# Antibody Fv variants against a bacterial putative endonuclease

Target, a putative endonuclease from bacteria: MEKYYVYLLVSLMDNSWYIGYTSNLDERIIQHNSGRTITTSKKMPWEILYYEVSFTKQDAIAREKYLKSGMGRRYLKNRLKNQLDF

Starting Fv, numbered sequentially along each chain: VH: EVQLVESGGGLVQPGKSLKLSCEASGFTLSSYGMHWVRQAPGRGLESVAYIIRYAGYEKYADAVKGRFTVSRDNAKNLLFLQMNILKSEDTAMYYCARGIRYFDYWGQGTMVTVSS VL: DIQMTQSPSSLPASLGDRVTINCQASQDIGRGVNWYQQKPGKAPKLLIYYANNLADGVPSRFSGSGSGRDSSFTISSLESEDIGSYYCQQSDGLPFTFGPGTKLEIK

The two are predicted to dock like this:
């Protein structure tokens, strides 16, 4: 069963967040830290803070959309309060 | 038991090179970010270089950029610091430390003295 | 770079004293401050991370607090083994910089 990862990265430069999805989490994080992705290259390096696994691409896309929303951001802050500087 | 053991320090002349090693035990090196931190005699602590868990990103202090290279051999649980074009201001105790944002385990250090 | 300062730079104290060391950042670092002890001739040891979390194996007489630009580190009752230098370090923005240290000595 193919896995799709919806992930949250945090910038070590300014603590900003980036949310994406991928079928290969390790490879995608390396790409974000290689300077080849325009949206994330200015705030390298990035570290993973959280991820979820979906077994369909459609569920991963829908989850990514939710997590990028204001309500999704609130959900993540509450869920990760012990990992975040609180 | 987590341990970090640095080696490869010594007395060298300005302009020469030296390679430091850090042997990790009690944990899998590839699962952690790693840091080199130095302390000049009688001075405070200064971050020198680090490497994240993911291949493809290393970061250096401005004072050593272009001269030092951090790398690791995950199969051997070794972290390295290649120091080229050494200067007298590089004289310091060099520590290997586990972490990125804070450093939960440190080695005992290896002394590098750069003197003409 | 975020600059860190510490006060006092040197702190003579008596056994049993309550000891407080302060750290200030050049900008708001939230709770992104960590504290290390360095005994003479030894490597630094992590004591406190993220302002007030005690590292594993660290005695409960050590504590930390702070937010924004100001942080503090406290030893509730000084013991002879606590002699050494204490460093704060910010973890809010690269490069993660250290304070200049506070040397703690027994009177």
């Amino acid at each position: 069963m193919e896995k799709y990862y919806v992930y949250l990265l945090v910038s070590l430069m300014d603590n900003s967040w980036y949310i994406g999805y991928t079928s290969n989490l390790d490879e995608r994080i390396i790409q974000h830290n290689s300077g080849r992705t325009i949206t994330t290259s200015k705030k390298m390096p990035w570290e993973i803070l959280y991820y979820e696994v979906s077994f369909t691409k459609q569920d991963a896309i829908a989850r990514e959309k939710y997590l990028k929303s204001g309500m999704g951001r609130r959900y993540l802050k509450n869920r990760l309060k012990n990992q975040l500087d609180f | 038991e987590v341990q970090l053991v640095e080696s490869g320090g010594g007395l060298v002349q300005p302009g020469k090179s030296l390679k430091l090693s850090c042997e990790a035990s009690g944990f899998t090196l590839s699962s952690y970010g790693m840091h080199w931190v130095r302390q000049a005699p009688g001075r405070g602590l200064e971050s020198v270089a680090y490497i994240i868990r993911y291949a493809g990103y290393e970061k250096y202090a401005d004072a050593v950029k272009g001269r030092f290279t951090v790398s690791r051999d995950n199969a051997k649980n070794l972290l390295f610091l290649q120091m080229n074009i050494l200067k007298s201001e590089d004289t310091a105790m060099y520590y290997c430390a586990r972490g990125i944002r804070y450093f939960d385990y440190w080695g005992q250090g290896t002394m590098v003295t750069v003197s003409s | 770079d975020i600059q860190m300062t510490q006060s006092p730079s040197s702190l003579p104290a008596s056994l049993g004293d309550r000891v407080t060391i302060n750290c200030q950042a050049s900008q708001d670092i939230g709770r992104g401050v960590n504290w290390y002890q360095q005994k003479p001739g030894k490597a630094p040891k992590l004591l406190i991370y993220y302002a007030n979390n005690l590292a594993d194996g660290v005695p409960s007489r050590f504590s930390g607090s702070g937010s924004g630009r100001d942080s503090s580190f406290t030893i509730s009752s000084l013991e002879s083994e606590d002699i050494g230098s204490y460093y704060c370090q910010q973890s809010d923005g690269l490069p993660f910089t250290f304070g200049p240290g506070t040397k703690l000595e027994i009177k």

All structures and effects here are computed predictions of the binding interface, not measurements.

## CDR-L3 and the target's L12–N15 loop

VL G93R likely favors complex formation by a wide margin. Both glycine and arginine only grazed target L12 and M13, so the contacts did not explain the gain. This mutant became the template.

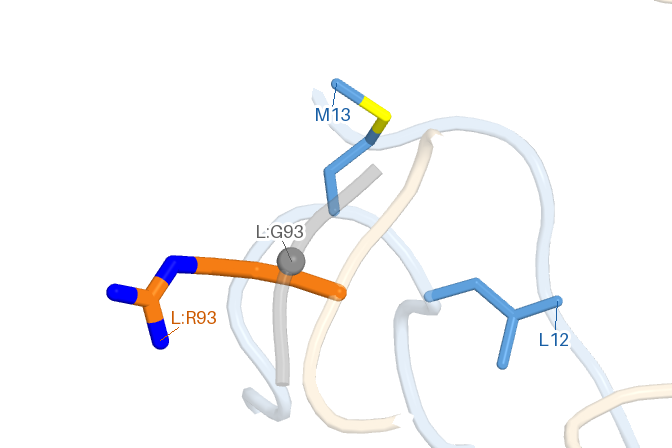
VL G93R beside target L12 and M13, with the old side chain gray, the new one orange and target residues blue. In every panel, a dashed line is a polar contact in that particular model; some don't hold up in repeat predictions, and the text doesn't count them.

Predicted affinity following VL D92Y turned out higher. Tyrosine kept the backbone hydrogen bond to target N15 but lost aspartate's side-chain bond. Removing a negative charge near target D14 may have outweighed that loss. The change was kept.

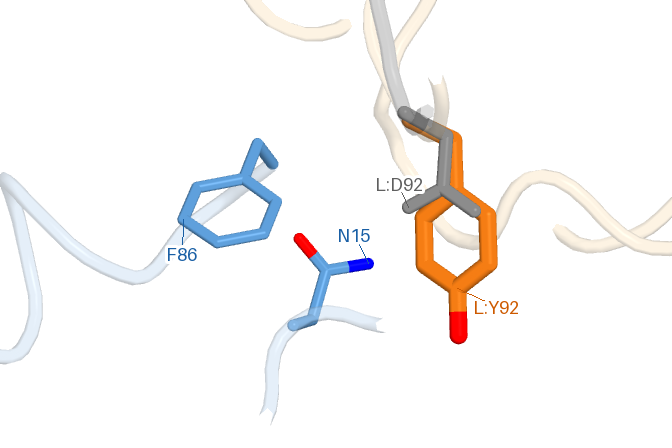
VL D92Y with target N15 and F86.

## CDR-H2 and the surrounding loops

Binding-wise, the VH Y57F mutant was predicted to be about unchanged. Either ring packed against target M44 and P45, suggesting that the hydroxyl added little. The template retained tyrosine.

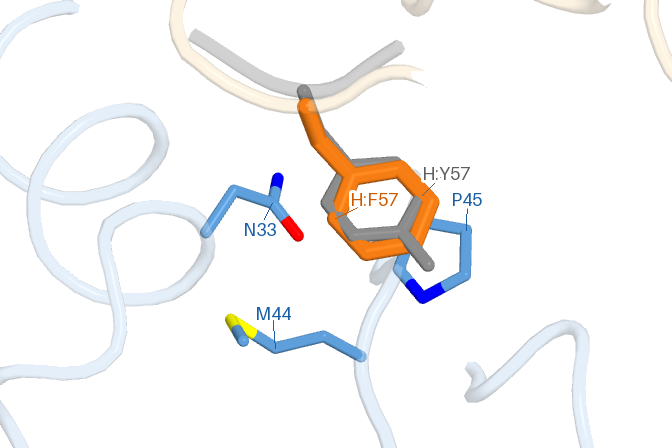
VH Y57F with target N33, M44 and P45.

Under VH L29F, G56S and I100T plus VL R31K, modelled affinity moved upward. VH S56 hydrogen-bonded to the backbone of target N33, which glycine had only brushed. VH T100 stayed against target L12 but left E47, whose salt bridge passed from VH R53 to VH R101.

VL K31 gave up arginine's salt bridge to target D85, VL R93 gained packing on target D14, and VH position 29 had no stable target contact either way. No single change could be credited, and all four entered the template.

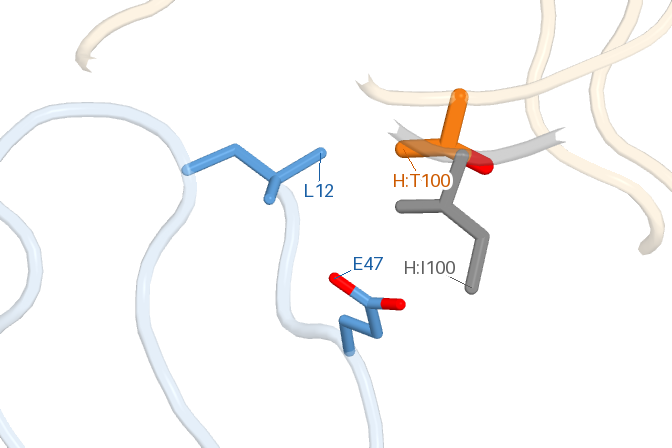
VH I100T with target L12 and E47.

VH S56G and F103L with VL K31R and Y92A likely disfavor complex formation. VL R31 recovered the salt bridge to target D85, and VL A92 kept the backbone bond to N15. However, VH G56 lost the bond to target N33, and the VH R101 bridge to E47 disappeared, plausibly costing more than was gained. VH position 103 made no lasting target contact. The template stood.

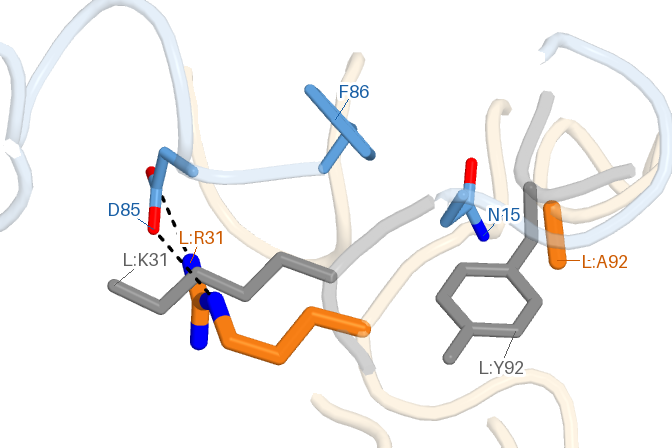
VL Y92A and K31R with target N15, D85 and F86.

## The light chain along the target's C-terminus and L12

Computed affinity following VL G32F turned out much lower. Glycine in this CDR-L1 position had lightly touched target D85 and F86. The new ring packed on F86, but VL F96 lost target L12, as though the added bulk had displaced the neighboring loop. Glycine stayed.

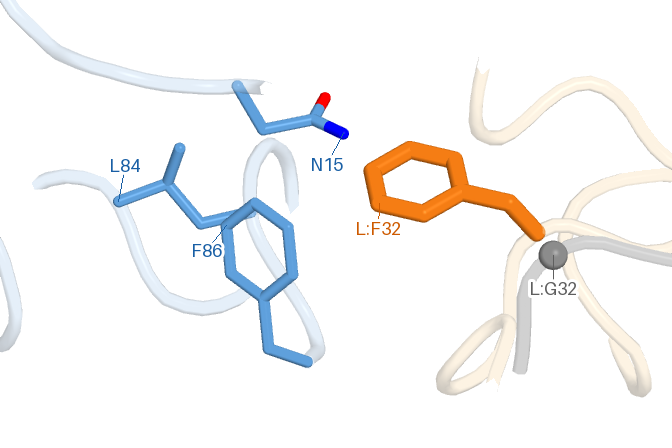
VL G32F with target N15, L84 and F86.

The mutant combining VL I29T, Y92T, L94M and F96Y was predicted to be badly impaired in binding. VL T29 lost a faint contact with target F86, T92 lost the backbone bond to N15, M94 no longer packed on M13, and Y96 only skimmed L12. The VH S56 hydrogen bond and VH R101 salt bridge went too. The damage was too widespread to assign to one change, and none was kept.

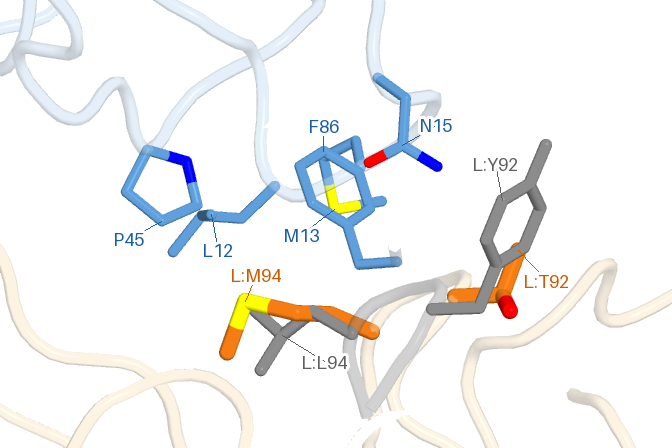
VL L94M and Y92T with target L12, M13, N15, P45 and F86.

Under VH S56G and Y102P plus VL K31R and L94N, predicted affinity fell sharply, and no reliable bound structure emerged. VL L94 had packed on target L12, M13 and P45, a nonpolar patch that should suit asparagine poorly. Proline could also have distorted CDR-H3, although VH Y102 had no steady hold on the target. The causes could not be separated, and the template remained.

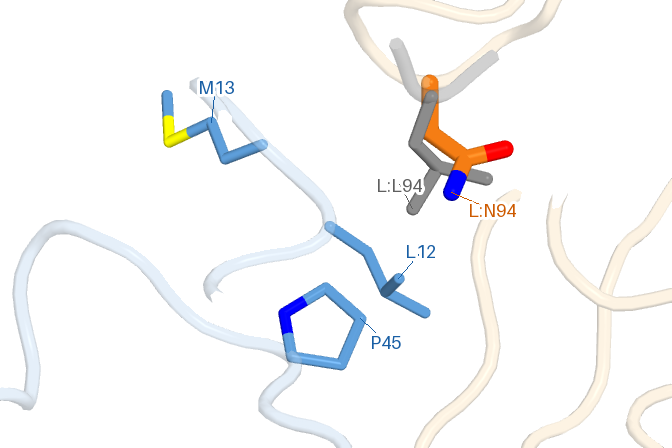
VL L94N with target L12, M13 and P45.

## The heavy chain around target E47 and N33

VH R101N likely disfavors complex formation strongly. This CDR-H3 arginine had hydrogen-bonded to target N15, formed a salt bridge with E47 and packed on F86. Asparagine, shorter and neutral, presumably could not span those partners, and the complex could not be modelled with confidence. Arginine was retained.

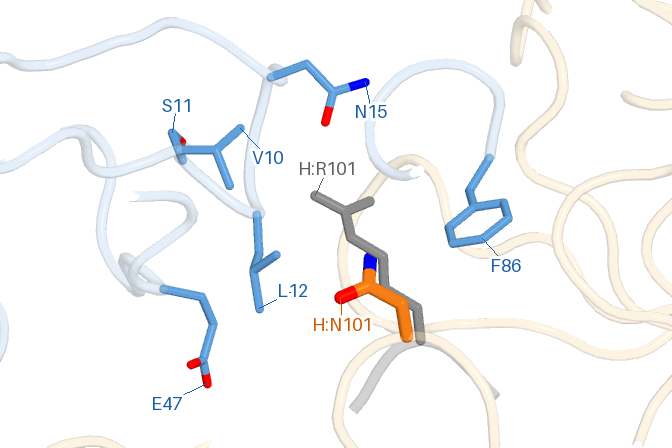
VH R101N with target V10, S11, L12, N15, E47 and F86.

Expected affinity following VH I52Y turned out far lower. Isoleucine had packed on target N33 and P45. Tyrosine added hydrogen bonds to N33 and the W46 backbone but gave up P45, while VH R53 took over target E47 from VH R101. The larger ring may have shifted the interface at a cost those bonds could not repay. The change was dropped.

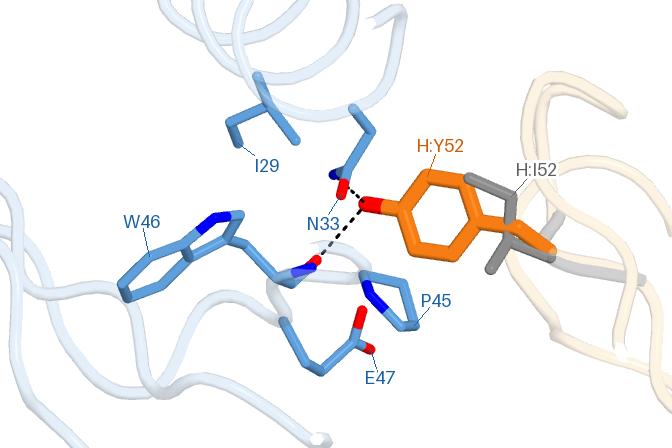
VH I52Y with target I29, N33, P45, W46 and E47.

## CDR-L3 and CDR-H2 on either side of target P45

For VH Y57F with VL Y92N, binding was predicted to improve. VH F57 packed on target M44 and P45 as tyrosine had. VL N92 kept the backbone bond to target N15 and added hydrogen bonds to N15 and the F86 backbone.

Since Y57F alone had been neutral on an earlier template, asparagine probably supplied the gain, offering hydrogen bonding without aspartate's charge. Both changes were carried forward.

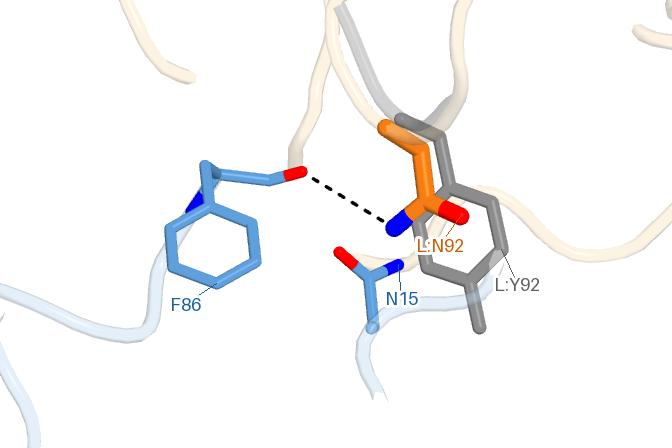
VL Y92N with target N15 and F86.

Under VL R93M and L94V, computed affinity moved steeply downward. VL M93 packed on target M13 and D14 as arginine had, though without a positive charge. VL V94 kept the backbone-to-backbone bond with target L12 but lost M13 and P45, probably for lack of reach. VH I52 also lost P45. Neither change was isolated, and both were discarded.

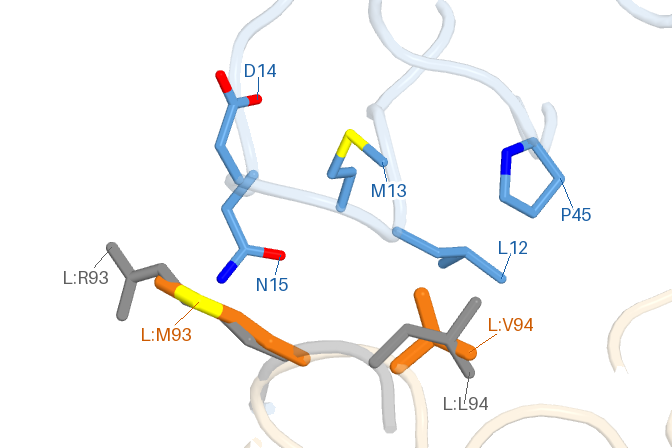
VL L94V and R93M with target L12, M13, D14, N15 and P45.

VH Y50T and S56Q with VL Y50F and F96W likely disfavor complex formation heavily. VH T50 lost tyrosine's packing on target L12, and VH Q56 traded serine's contacts with target N33 and S34 for I30. VL F50 still lay against target D85 and F86, and VL W96 against L12. VH T100 also left L12 and the VH R101 salt bridge broke, so the visible losses were mainly on the VH side. The template was unaltered.

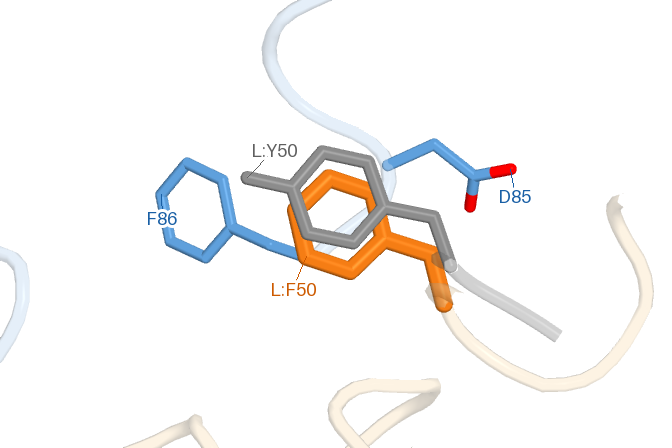
VL Y50F with target D85 and F86.

Modelled affinity following VH I52S and VL L94I turned out much lower. The small VH S52 lost target N33 and P45, while VL I94 held target L12 and P45 but missed M13. VH R53 and Y54 gained contacts with target D26, and Y54 left I29 and N33, suggesting that CDR-H2 had slid. Neither change was adopted.

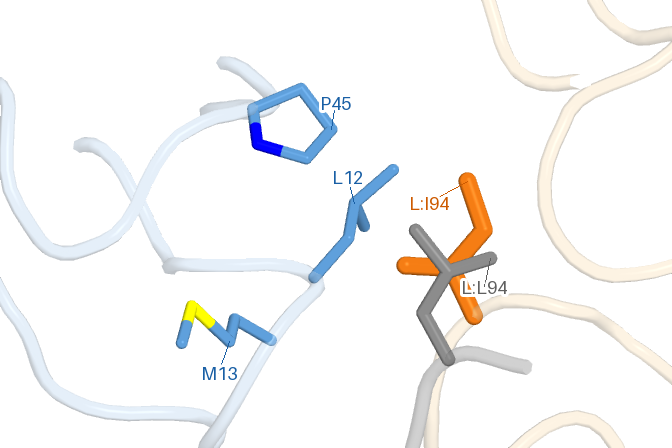
VL L94I with target L12, M13 and P45.

## CDR-H3 between target N15 and E47

Binding-wise, the VH R101L mutant was predicted to be severely impaired, with no trustworthy placement on the target. Leucine can make neither arginine's hydrogen bond to target N15 nor its salt bridge to E47. Together with R101N, this suggested a need for both length and positive charge. The template kept arginine.

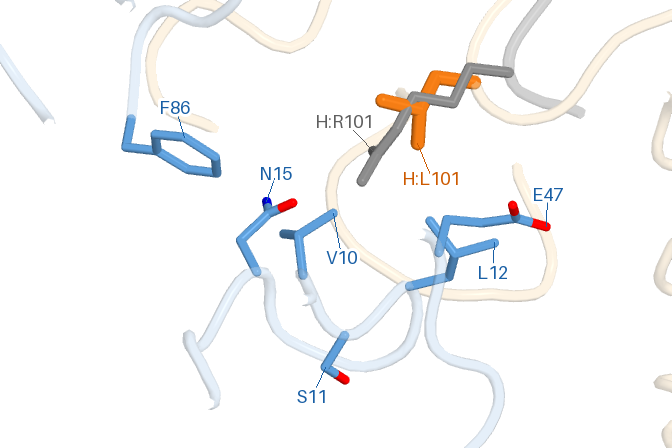
VH R101L with target V10, S11, L12, N15, E47 and F86.

## The whole interface

The best design was the template reached with VH Y57F and VL Y92N. Relative to the start, it carried VH L29F, G56S, Y57F and I100T and VL R31K, D92N and G93R. Its interface was confidently modelled, and its predicted binding was far better.

Final sequence: VH: EVQLVESGGGLVQPGKSLKLSCEASGFTFSSYGMHWVRQAPGRGLESVAYIIRYASFEKYADAVKGRFTVSRDNAKNLLFLQMNILKSEDTAMYYCARGTRYFDYWGQGTMVTVSS VL: DIQMTQSPSSLPASLGDRVTINCQASQDIGKGVNWYQQKPGKAPKLLIYYANNLADGVPSRFSGSGSGRDSSFTISSLESEDIGSYYCQQSNRLPFTFGPGTKLEIK

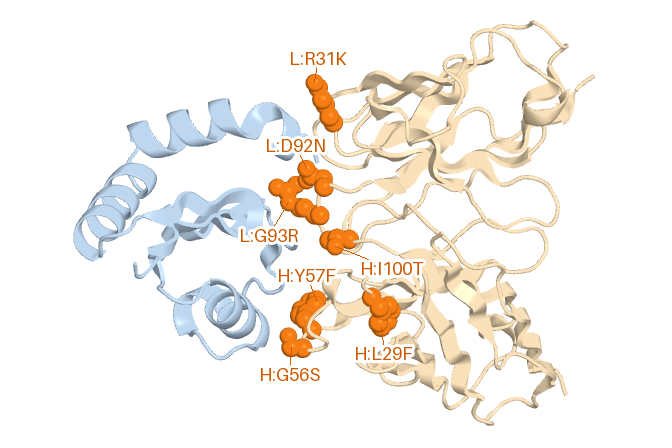
The final complex, with the target pale blue, the binder pale orange and side chains differing from the start as orange spheres.

The predictions favor a binder that surrounds target L12 with VH Y50 and T100 and VL L94 and F96, with leucine at VL 94 also reaching M13 and P45. Target N15 and E47 call for a long, positive side chain at VH 101 and a neutral hydrogen-bonding one, asparagine, at VL 92. Arginine is favored over glycine at VL 93, beside target M13 and D14.

Around target N33 and P45, the models favor a medium-sized nonpolar residue at VH 52 and accept either tested ring at VH 57. Serine at VH 56, bonding to the N33 backbone, belongs to the best combination, as do VL K31 and Y50 against target D85 and F86, though none was tested alone.

The predictions argue against bulk at VL 32, tyrosine at VH 52 and replacing VH R101. Every mutant replacing VL L94 also fared poorly, though always alongside other changes. New contacts were generally a poor trade when they came with a loss of packing on target L12 or of the VH R101 salt bridge to E47.